# Designing a minibinder against a Cupriavidus transcriptional regulator

The target was a transcriptional regulator from Cupriavidus, possibly just one domain of the protein.

Target sequence: MEDQTPAEEPGAEDMDPAVAGILQVLWTASQETDGKRWSLARISKRAGVQMSVLRRVLTQLEQLELAETTMDEEGRGTAHLTEEGEALCAELFDGQASQLTRH

The starting design was a helical minibinder of 82 residues: MEEEEERDFEIAVRRLLRIFRRFLRRAAEEGDGAAINVEDFFYLLYYILELIGDDEMRSEAISEFRMAFEEALREAEEEAAQ

Backbone model:
């Protein structure tokens, strides 16, 4: 194993299941009426990840302009997909399962 | 037809590559105190590509992403060396 191999990153094992879960939760939330106002605590619980992992993933998604964090009127953090993030998730999820087929 | 699925994942890959190249350019402009773990963002983008449900389409997208990522990284290194 070489130092230049990406598999040596200390956060890789934490990131793998967390990224998929967080994206799925954000995509599900975007399709619900209150999805853009889900708190980080609610997202963390629904995705089954610790808050520190969620914040790290959201920071990376925000730097890529795929997600945004904002504050509600109580000062709690919330998160949602950006327009770009929704387009990406639609291309990844909706394009393959738009018909809800069971084949 | 299955051709629409190939187009959708190709669009997703191109979107991710465009986003990543924009990030790399921004990182290069910030330089010195803003050194960035480019590899962390490569893994984030890679894990996003793993959400492609069709195994063959996912494998092909990952291959295209890796090739384009390596090319973009090489271009950035050559630019910095000049």

The site was mostly helical. Binder helix 1 lay along target residues Glu84 to Phe93 and reached toward Leu64, Glu65 and Leu66, while helix 2 faced the target stretches Met15 to Leu23 and Gln60 to Leu64. All structures and outcomes here were predicted by a model, and none was measured in an experiment.

Each candidate carried one or two replacements in the binder and was compared with the incumbent, the best design up to that point.

## Helix 2 and the middle of helix 1

Per the model, Asp40Tyr probably lowered affinity for the target. The aspartate, on helix 2, had only grazed target Gln60, and with tyrosine the complex could not be placed reliably. So faint a contact did not explain the loss. The starting design remained the incumbent.

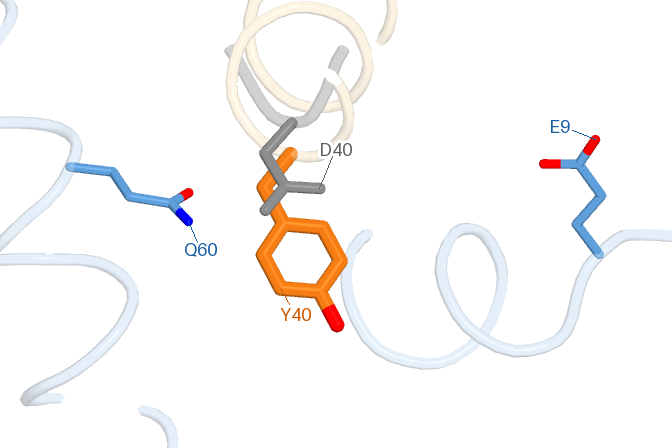
Asp40Tyr near target Glu9 and Gln60, with the old side chain in gray, the new one in orange and target residues in blue. The close-ups each come from a single predicted structure, whose polar contacts are dashed; the text goes by what most predictions agree on, which may be fewer bonds.

Tyr47Val and Leu51Tyr were examined together, and predicted binding was greatly diminished. On helix 2, Tyr47 had lain against target Met15, Asp16 and Val19, and Leu51 against target Ala20 and Phe93. The candidate had no dependable pose and was dropped. Valine may have left a gap, or the new tyrosine may have crowded its neighbors, but the two effects could not be separated.

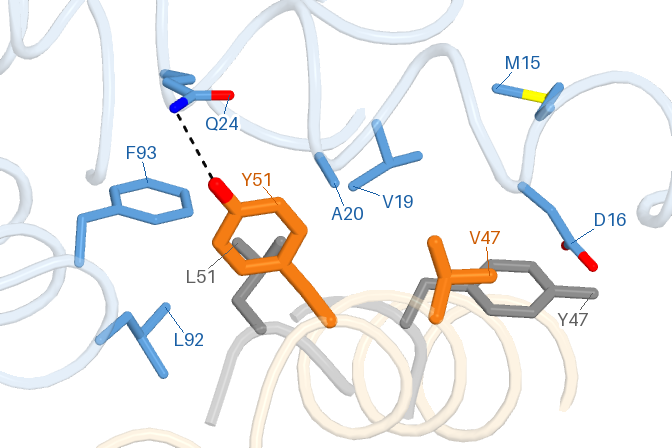
Tyr47Val and Leu51Tyr with target Met15, Asp16, Val19, Ala20, Leu92 and Phe93.

The Arg15Leu candidate was built from the same incumbent and was predicted to be much the weaker binder. This helix 1 arginine had formed salt bridges with target Glu84 and Glu91 while resting on target Ala87 and Leu88. With leucine, the model found no convincing arrangement. Leucine is hydrophobic but cannot pair with carboxylates, so the lost charge and reach were the likely cause. Arg15 stayed.

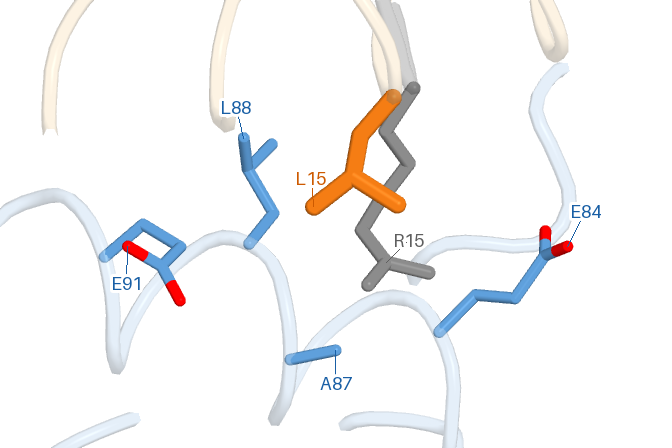
Arg15Leu with target Glu84, Ala87, Leu88 and Glu91.

## Around target Glu91 and Leu92

For Asp8Asn, the computed binding verdict was favorable. Early in helix 1, the aspartate had brushed target Glu91 and Gly95, whereas asparagine settled against Glu91. The two side chains are nearly the same size, so removing a negative charge beside a glutamate plausibly relieved repulsion. This candidate became the incumbent.

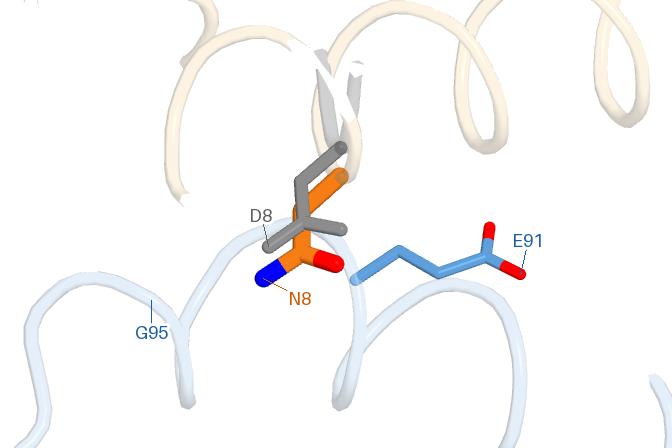
Asp8Asn with target Glu91 and Gly95.

According to the model, Ala12Leu with Glu50His probably weakened binding. Binder Ala12 had sat against target Leu92 and made a backbone hydrogen bond to target Glu91, but leucine only skimmed that surface. On helix 2, histidine removed a negative charge near target Asp16 without making a lasting contact.

Elsewhere, binder Ile48 gained packing on target Leu92, but binder Asn8 left target Glu91, Arg15 stopped packing on target Glu84, and Arg26 lost its hydrogen bond to the backbone of target Gln63. The bulkier leucine may have pushed helix 1 away, though neither replacement was tested alone. Both were discarded.

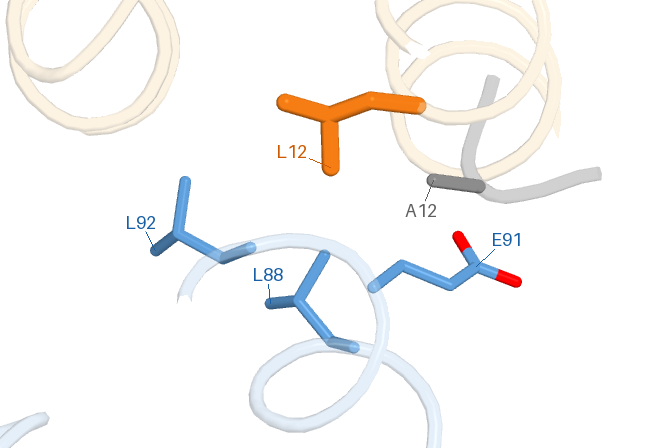
Ala12Leu with target Leu88, Glu91 and Leu92.

## Facing target Gln60 to Leu64

When Phe41Ile was examined, modelled binding was enhanced. Both side chains at this helix 2 position packed against target Gln60, Gln63 and Leu64, so the contacts alone did not account for the gain. A compact aliphatic group may simply have fitted the helix surface better than a ring. Ile41 joined Asn8 in the incumbent.

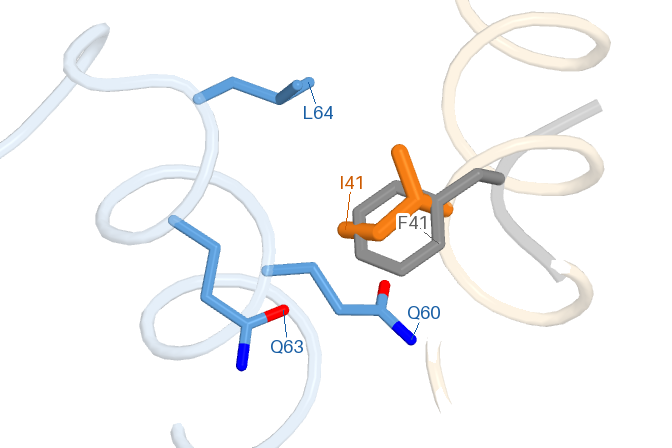
Phe41Ile with target Gln60, Gln63 and Leu64.

Asp40Tyr was built again on this incumbent and was predicted to bind neither more strongly nor more weakly. Tyrosine grazed target Gln60 just as aspartate had, while binder Phe23 lost its packing on target Gln63. The effect of this replacement apparently depended on the surrounding design. It was not kept.

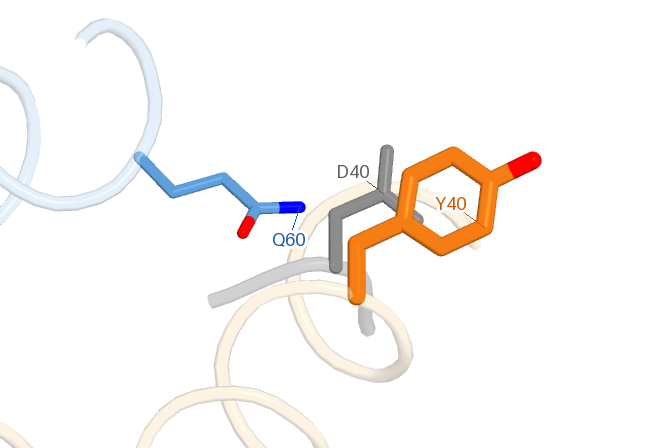
Asp40Tyr beside target Gln60.

Looking at Asn37Asp, the predicted effect on binding was neutral. A glancing contact from helix 2 to target Gln63 became a hydrogen bond. Such a bond may add little if water can satisfy both partners equally well, and Asn37 was retained.

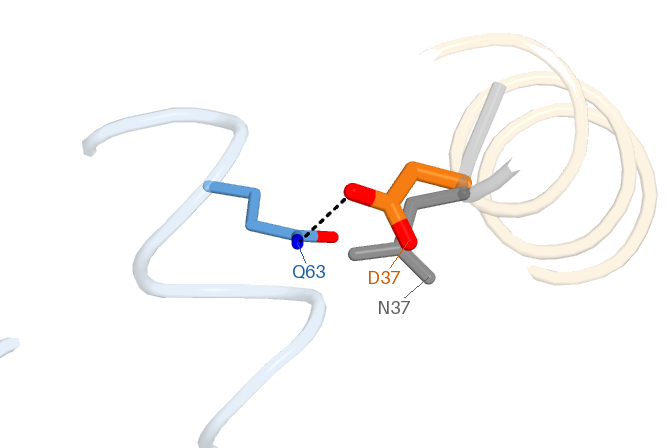
Asn37Asp beside target Gln63.

## Along helix 1

Per the model, Ile11Ala probably did not alter affinity. Alanine still rested against target Glu91, suggesting that the rest of the isoleucine contributed little beside this charged residue. The incumbent stood.

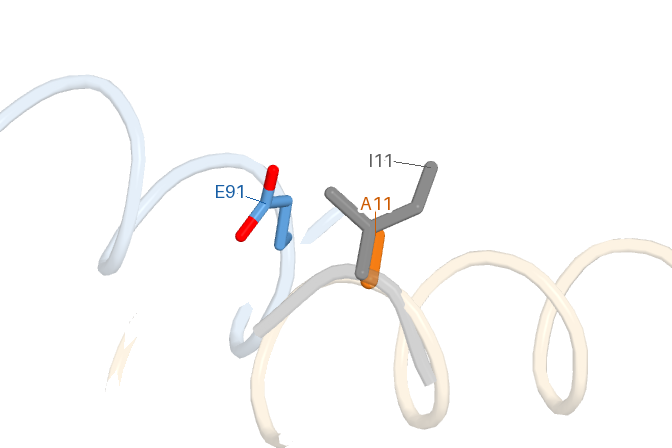
Ile11Ala beside target Glu91.

Asn8Arg was examined next, and computed binding was essentially unaffected. Arginine kept the contact with target Glu91 and extended to target Asp94, but formed no salt bridge with either. This fitted the idea that shedding the negative charge at position 8 mattered more than adding a positive one. Asn8 stayed.

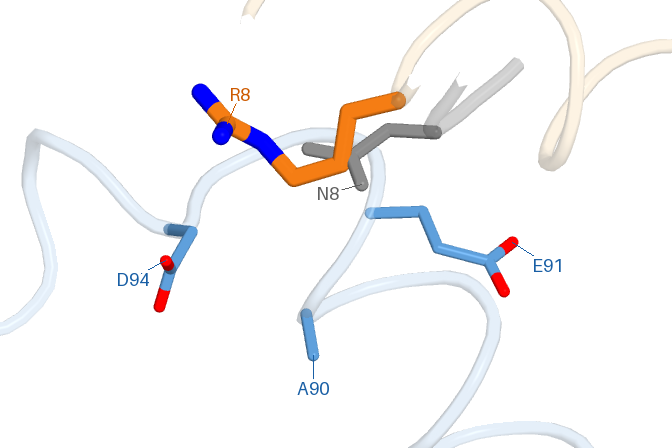
Asn8Arg with target Ala90, Glu91 and Asp94.

A candidate combining Glu2Ser and Ile19Leu was predicted to be the stronger binder. Glu2, in a loop at the binder's N-terminus, had made no stable contact, and serine just reached target Gln99. At position 19, isoleucine had packed on target Leu64, Leu66 and Glu84, and leucine kept only Leu66 and Glu84. Binder Leu44 moved onto target Leu64 as binder Phe23 left it, and binder Arg15 lost its packing on target Glu84.

Repacking around target Leu64 might have helped, as might one less negative charge facing an acidic target, but neither replacement could be credited alone. Both entered the incumbent.

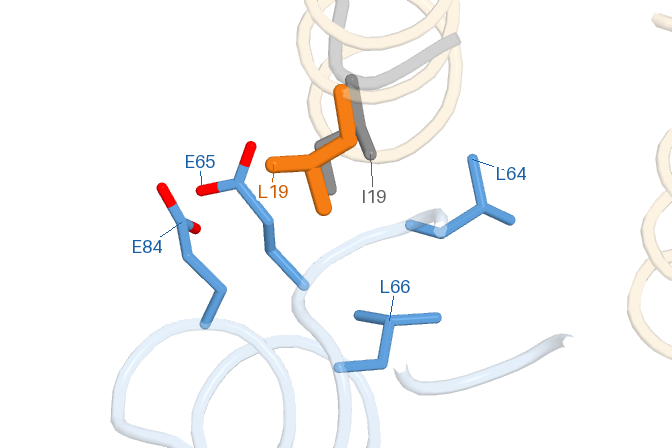
Ile19Leu with target Leu64, Glu65, Leu66 and Glu84.

## Around target Gln60, Leu64 and Leu88

For Asp40Leu, the predicted binding verdict was strongly unfavorable. Aspartate had only skirted target Arg56 and Gln60, yet the leucine candidate had no trustworthy pose and was rejected. Losing the charge seemed an incomplete explanation, since uncharged tyrosine had been tolerated once, and the contacts offered no better one.

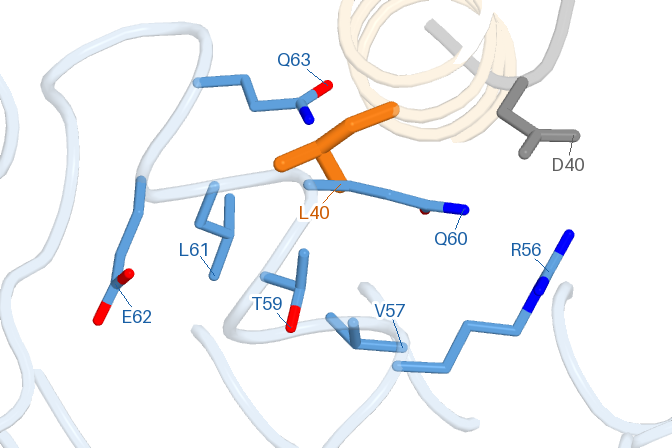
Asp40Leu, laid onto the earlier design's pose, with target Arg56, Thr59, Gln60 and Gln63.

By the model's estimate, Ile11Ala with Ile41Val probably left affinity unchanged. Ala11 again touched target Glu91, while the shorter Val41 held target Gln63 and Leu64 but no longer reached Gln60. Binder Phe20 took up contact with target Leu64 as binder Leu44 lost it, which may have compensated. Neither replacement was adopted.

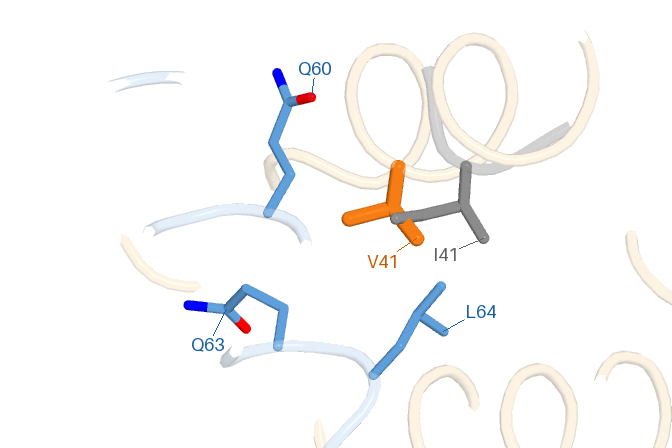
Ile41Val with target Gln60, Gln63 and Leu64.

With Phe23Val, modelled binding was about the same. On helix 1, the ring had rested on target Gln63. Valine lay against target Leu64 instead, and binder Leu44 lost its own contact there. This looked like an even exchange, and Phe23 remained.

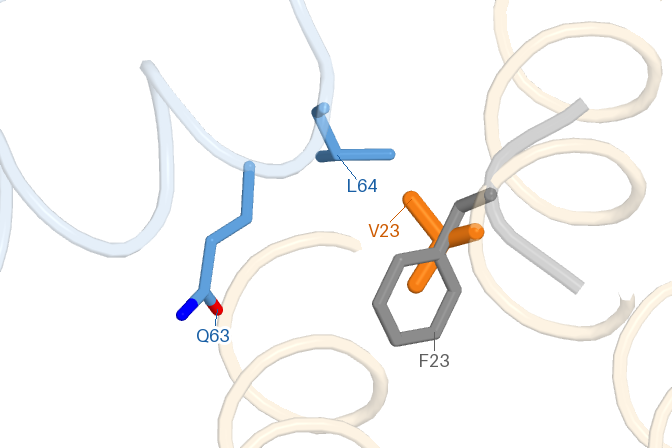
Phe23Val with target Gln63 and Leu64.

The Leu16Val candidate was predicted to be neither stronger nor weaker than the incumbent. Leucine had packed on target Leu88, which valine scarcely reached. Along helix 1, Arg15 regained packing on target Glu84, and Arg22 gained a salt bridge to that glutamate and a hydrogen bond to the backbone of target Leu64. In return, binder Ala12 lost its hydrogen bond to target Glu91, and binder Phe23 and Arg26 lost their contacts with target Gln63. These shifts seemingly cancelled, and Leu16 stayed.

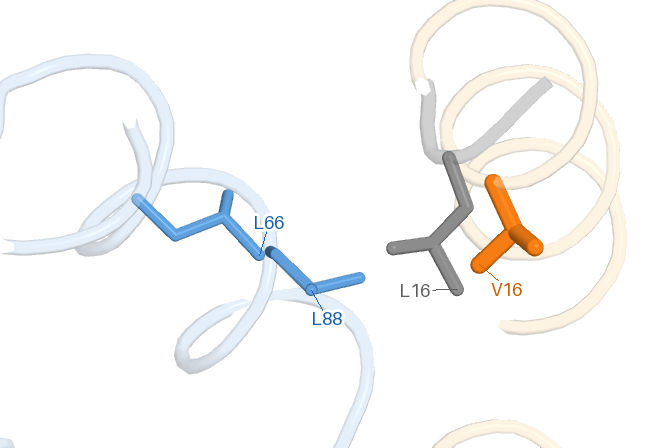
Leu16Val with target Leu66 and Leu88.

## The hydrophobic surface from target Leu64 to Phe93

Looking at Asn8Arg with Leu19Ala, the computed verdict on binding was unfavorable. Arg8 hydrogen-bonded to the backbone of target Glu91 and touched target Asp94. Ala19, however, gave up target Leu66 and Glu84 and only brushed target Leu64. Binder Ala12 and Arg15 lost their polar bonds to target Glu91, and binder Leu45 came off target Leu64. Since Asn8Arg alone had been neutral in an earlier incumbent, the shortened side chain at 19 was the likelier cause. The pair was dropped.

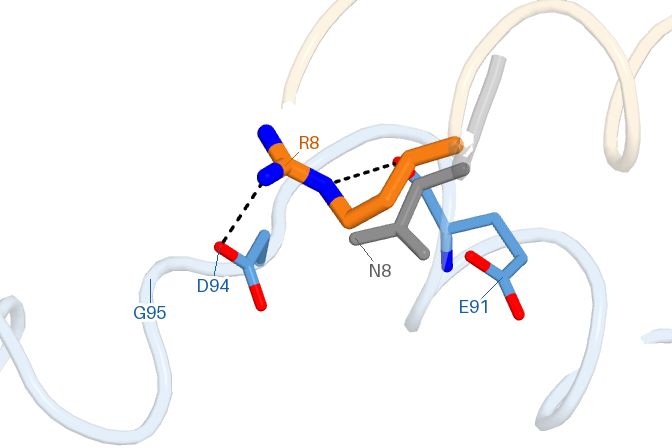
Asn8Arg with target Glu91, Asp94 and Gly95.

Per the model, Ala12Gly with Leu51Ile probably reduced affinity. Glycine lost alanine's packing on target Leu92 and its hydrogen bond to target Glu91. Ile51 kept target Ala20 and Phe93 and added a backbone hydrogen bond to target Gln96, but left Leu92.

Binder Phe9 also left target Leu92, although binder Ile52 moved onto it. Binder Arg22 gained a salt bridge to target Glu84, and binder Tyr43 reached the target's Ala12. Poorer coverage of Leu92, or glycine's weak helix propensity, could have outweighed those gains. Neither replacement was isolated or kept.

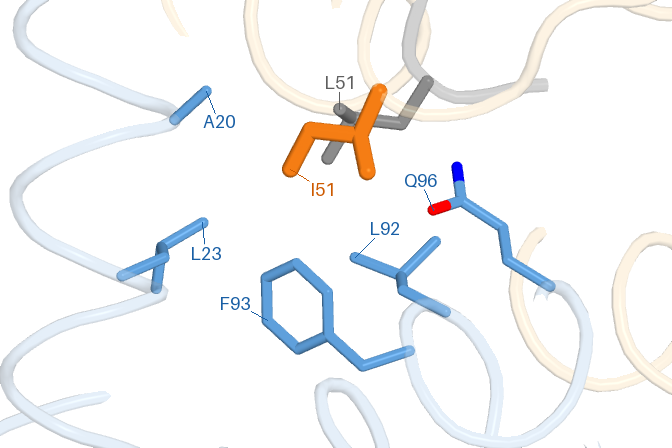
Leu51Ile with target Ala20, Leu23, Leu92, Phe93 and Gln96.

Leu19Met was then examined, and predicted binding was diminished. Methionine kept target Glu84 but traded target Leu66 for Leu64 and Glu65. Binder Leu44 lost target Leu64, and binder Ile52 replaced Phe9 against target Leu92. Like alanine, methionine missed target Leu66, which both isoleucine and leucine had reached, suggesting that this contact mattered. Leu19 was retained.

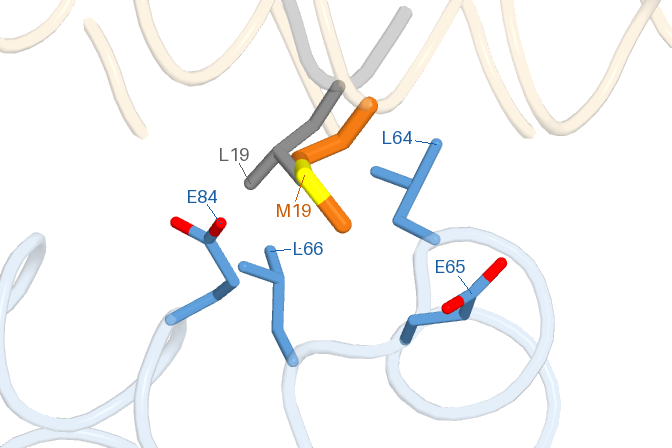
Leu19Met with target Leu64, Glu65, Leu66 and Glu84.

The Phe23Met candidate was predicted to bind about as well as the incumbent. Methionine kept target Gln63 and added target Leu64, which binder Phe20 also reached, while binder Ile41, Leu44 and Leu45 all lost that leucine. Binder Arg22 paired with target Glu84, and binder Asp40 packed on target Gln60. As with valine here, contacts seemed to be redistributed without net benefit, and the incumbent stood.

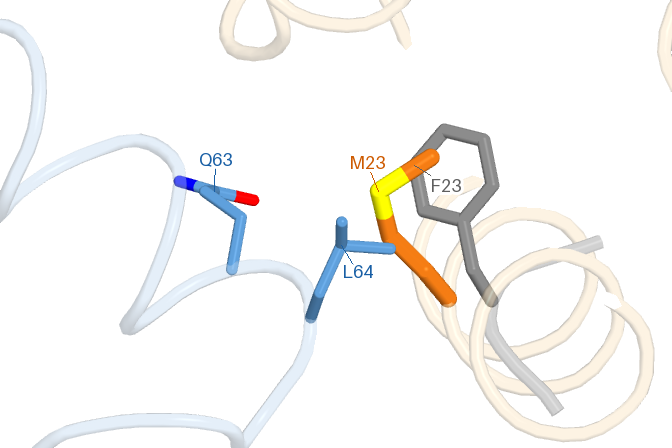
Phe23Met with target Gln63 and Leu64.

## The interface as a whole

The best design carried Glu2Ser, Asp8Asn, Ile19Leu and Phe41Ile. It was predicted to bind far better than the start, and its interface was modelled with confidence.

Final sequence: MSEEEERNFEIAVRRLLRLFRRFLRRAAEEGDGAAINVEDIFYLLYYILELIGDDEMRSEAISEFRMAFEEALREAEEEAAQ

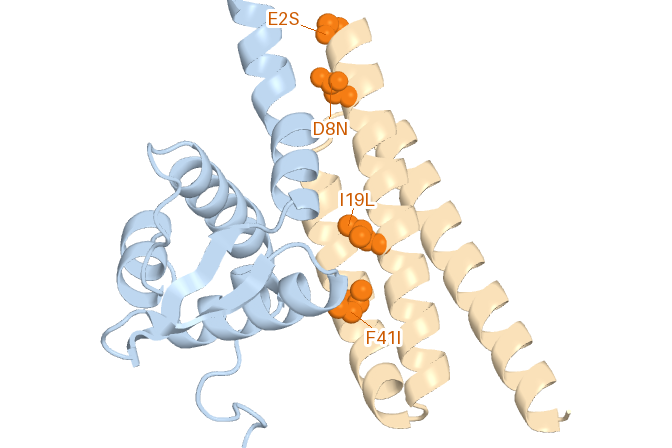
The final complex, with the target in pale blue, the binder in pale orange and the side chains that differ from the start as orange spheres.

On helix 1, the predictions favored positive charge facing the target's glutamates. Binder Arg15 bridged target Glu84 and Glu91, and replacing it with leucine was very costly in the model. Binder Arg18 also paired with target Glu84, and Arg22 and Arg26 with target Glu65, though these arginines were never varied. At binder position 8, neutral asparagine was preferred to aspartate, and arginine added nothing.

The predictions also favored well-fitted hydrophobic side chains: a branched residue at binder position 19 reaching target Leu66, and isoleucine over phenylalanine at 41, with Leu44 and Leu45 helping to cover target Leu64. Binder Ala12 against target Leu92, Tyr47 against target Met15, Asp16 and Val19, and Leu51 against target Ala20, Leu92 and Phe93 looked worth keeping, although that evidence came from paired replacements. Binder positions 11, 16, 23 and 37 tolerated the changes tried.

The model argued against a negative charge at binder position 8, an uncharged side chain such as leucine at 15, methionine and probably alanine at 19, and bulky hydrophobic residues at 40, where tyrosine was neutral at best and leucine was heavily penalized.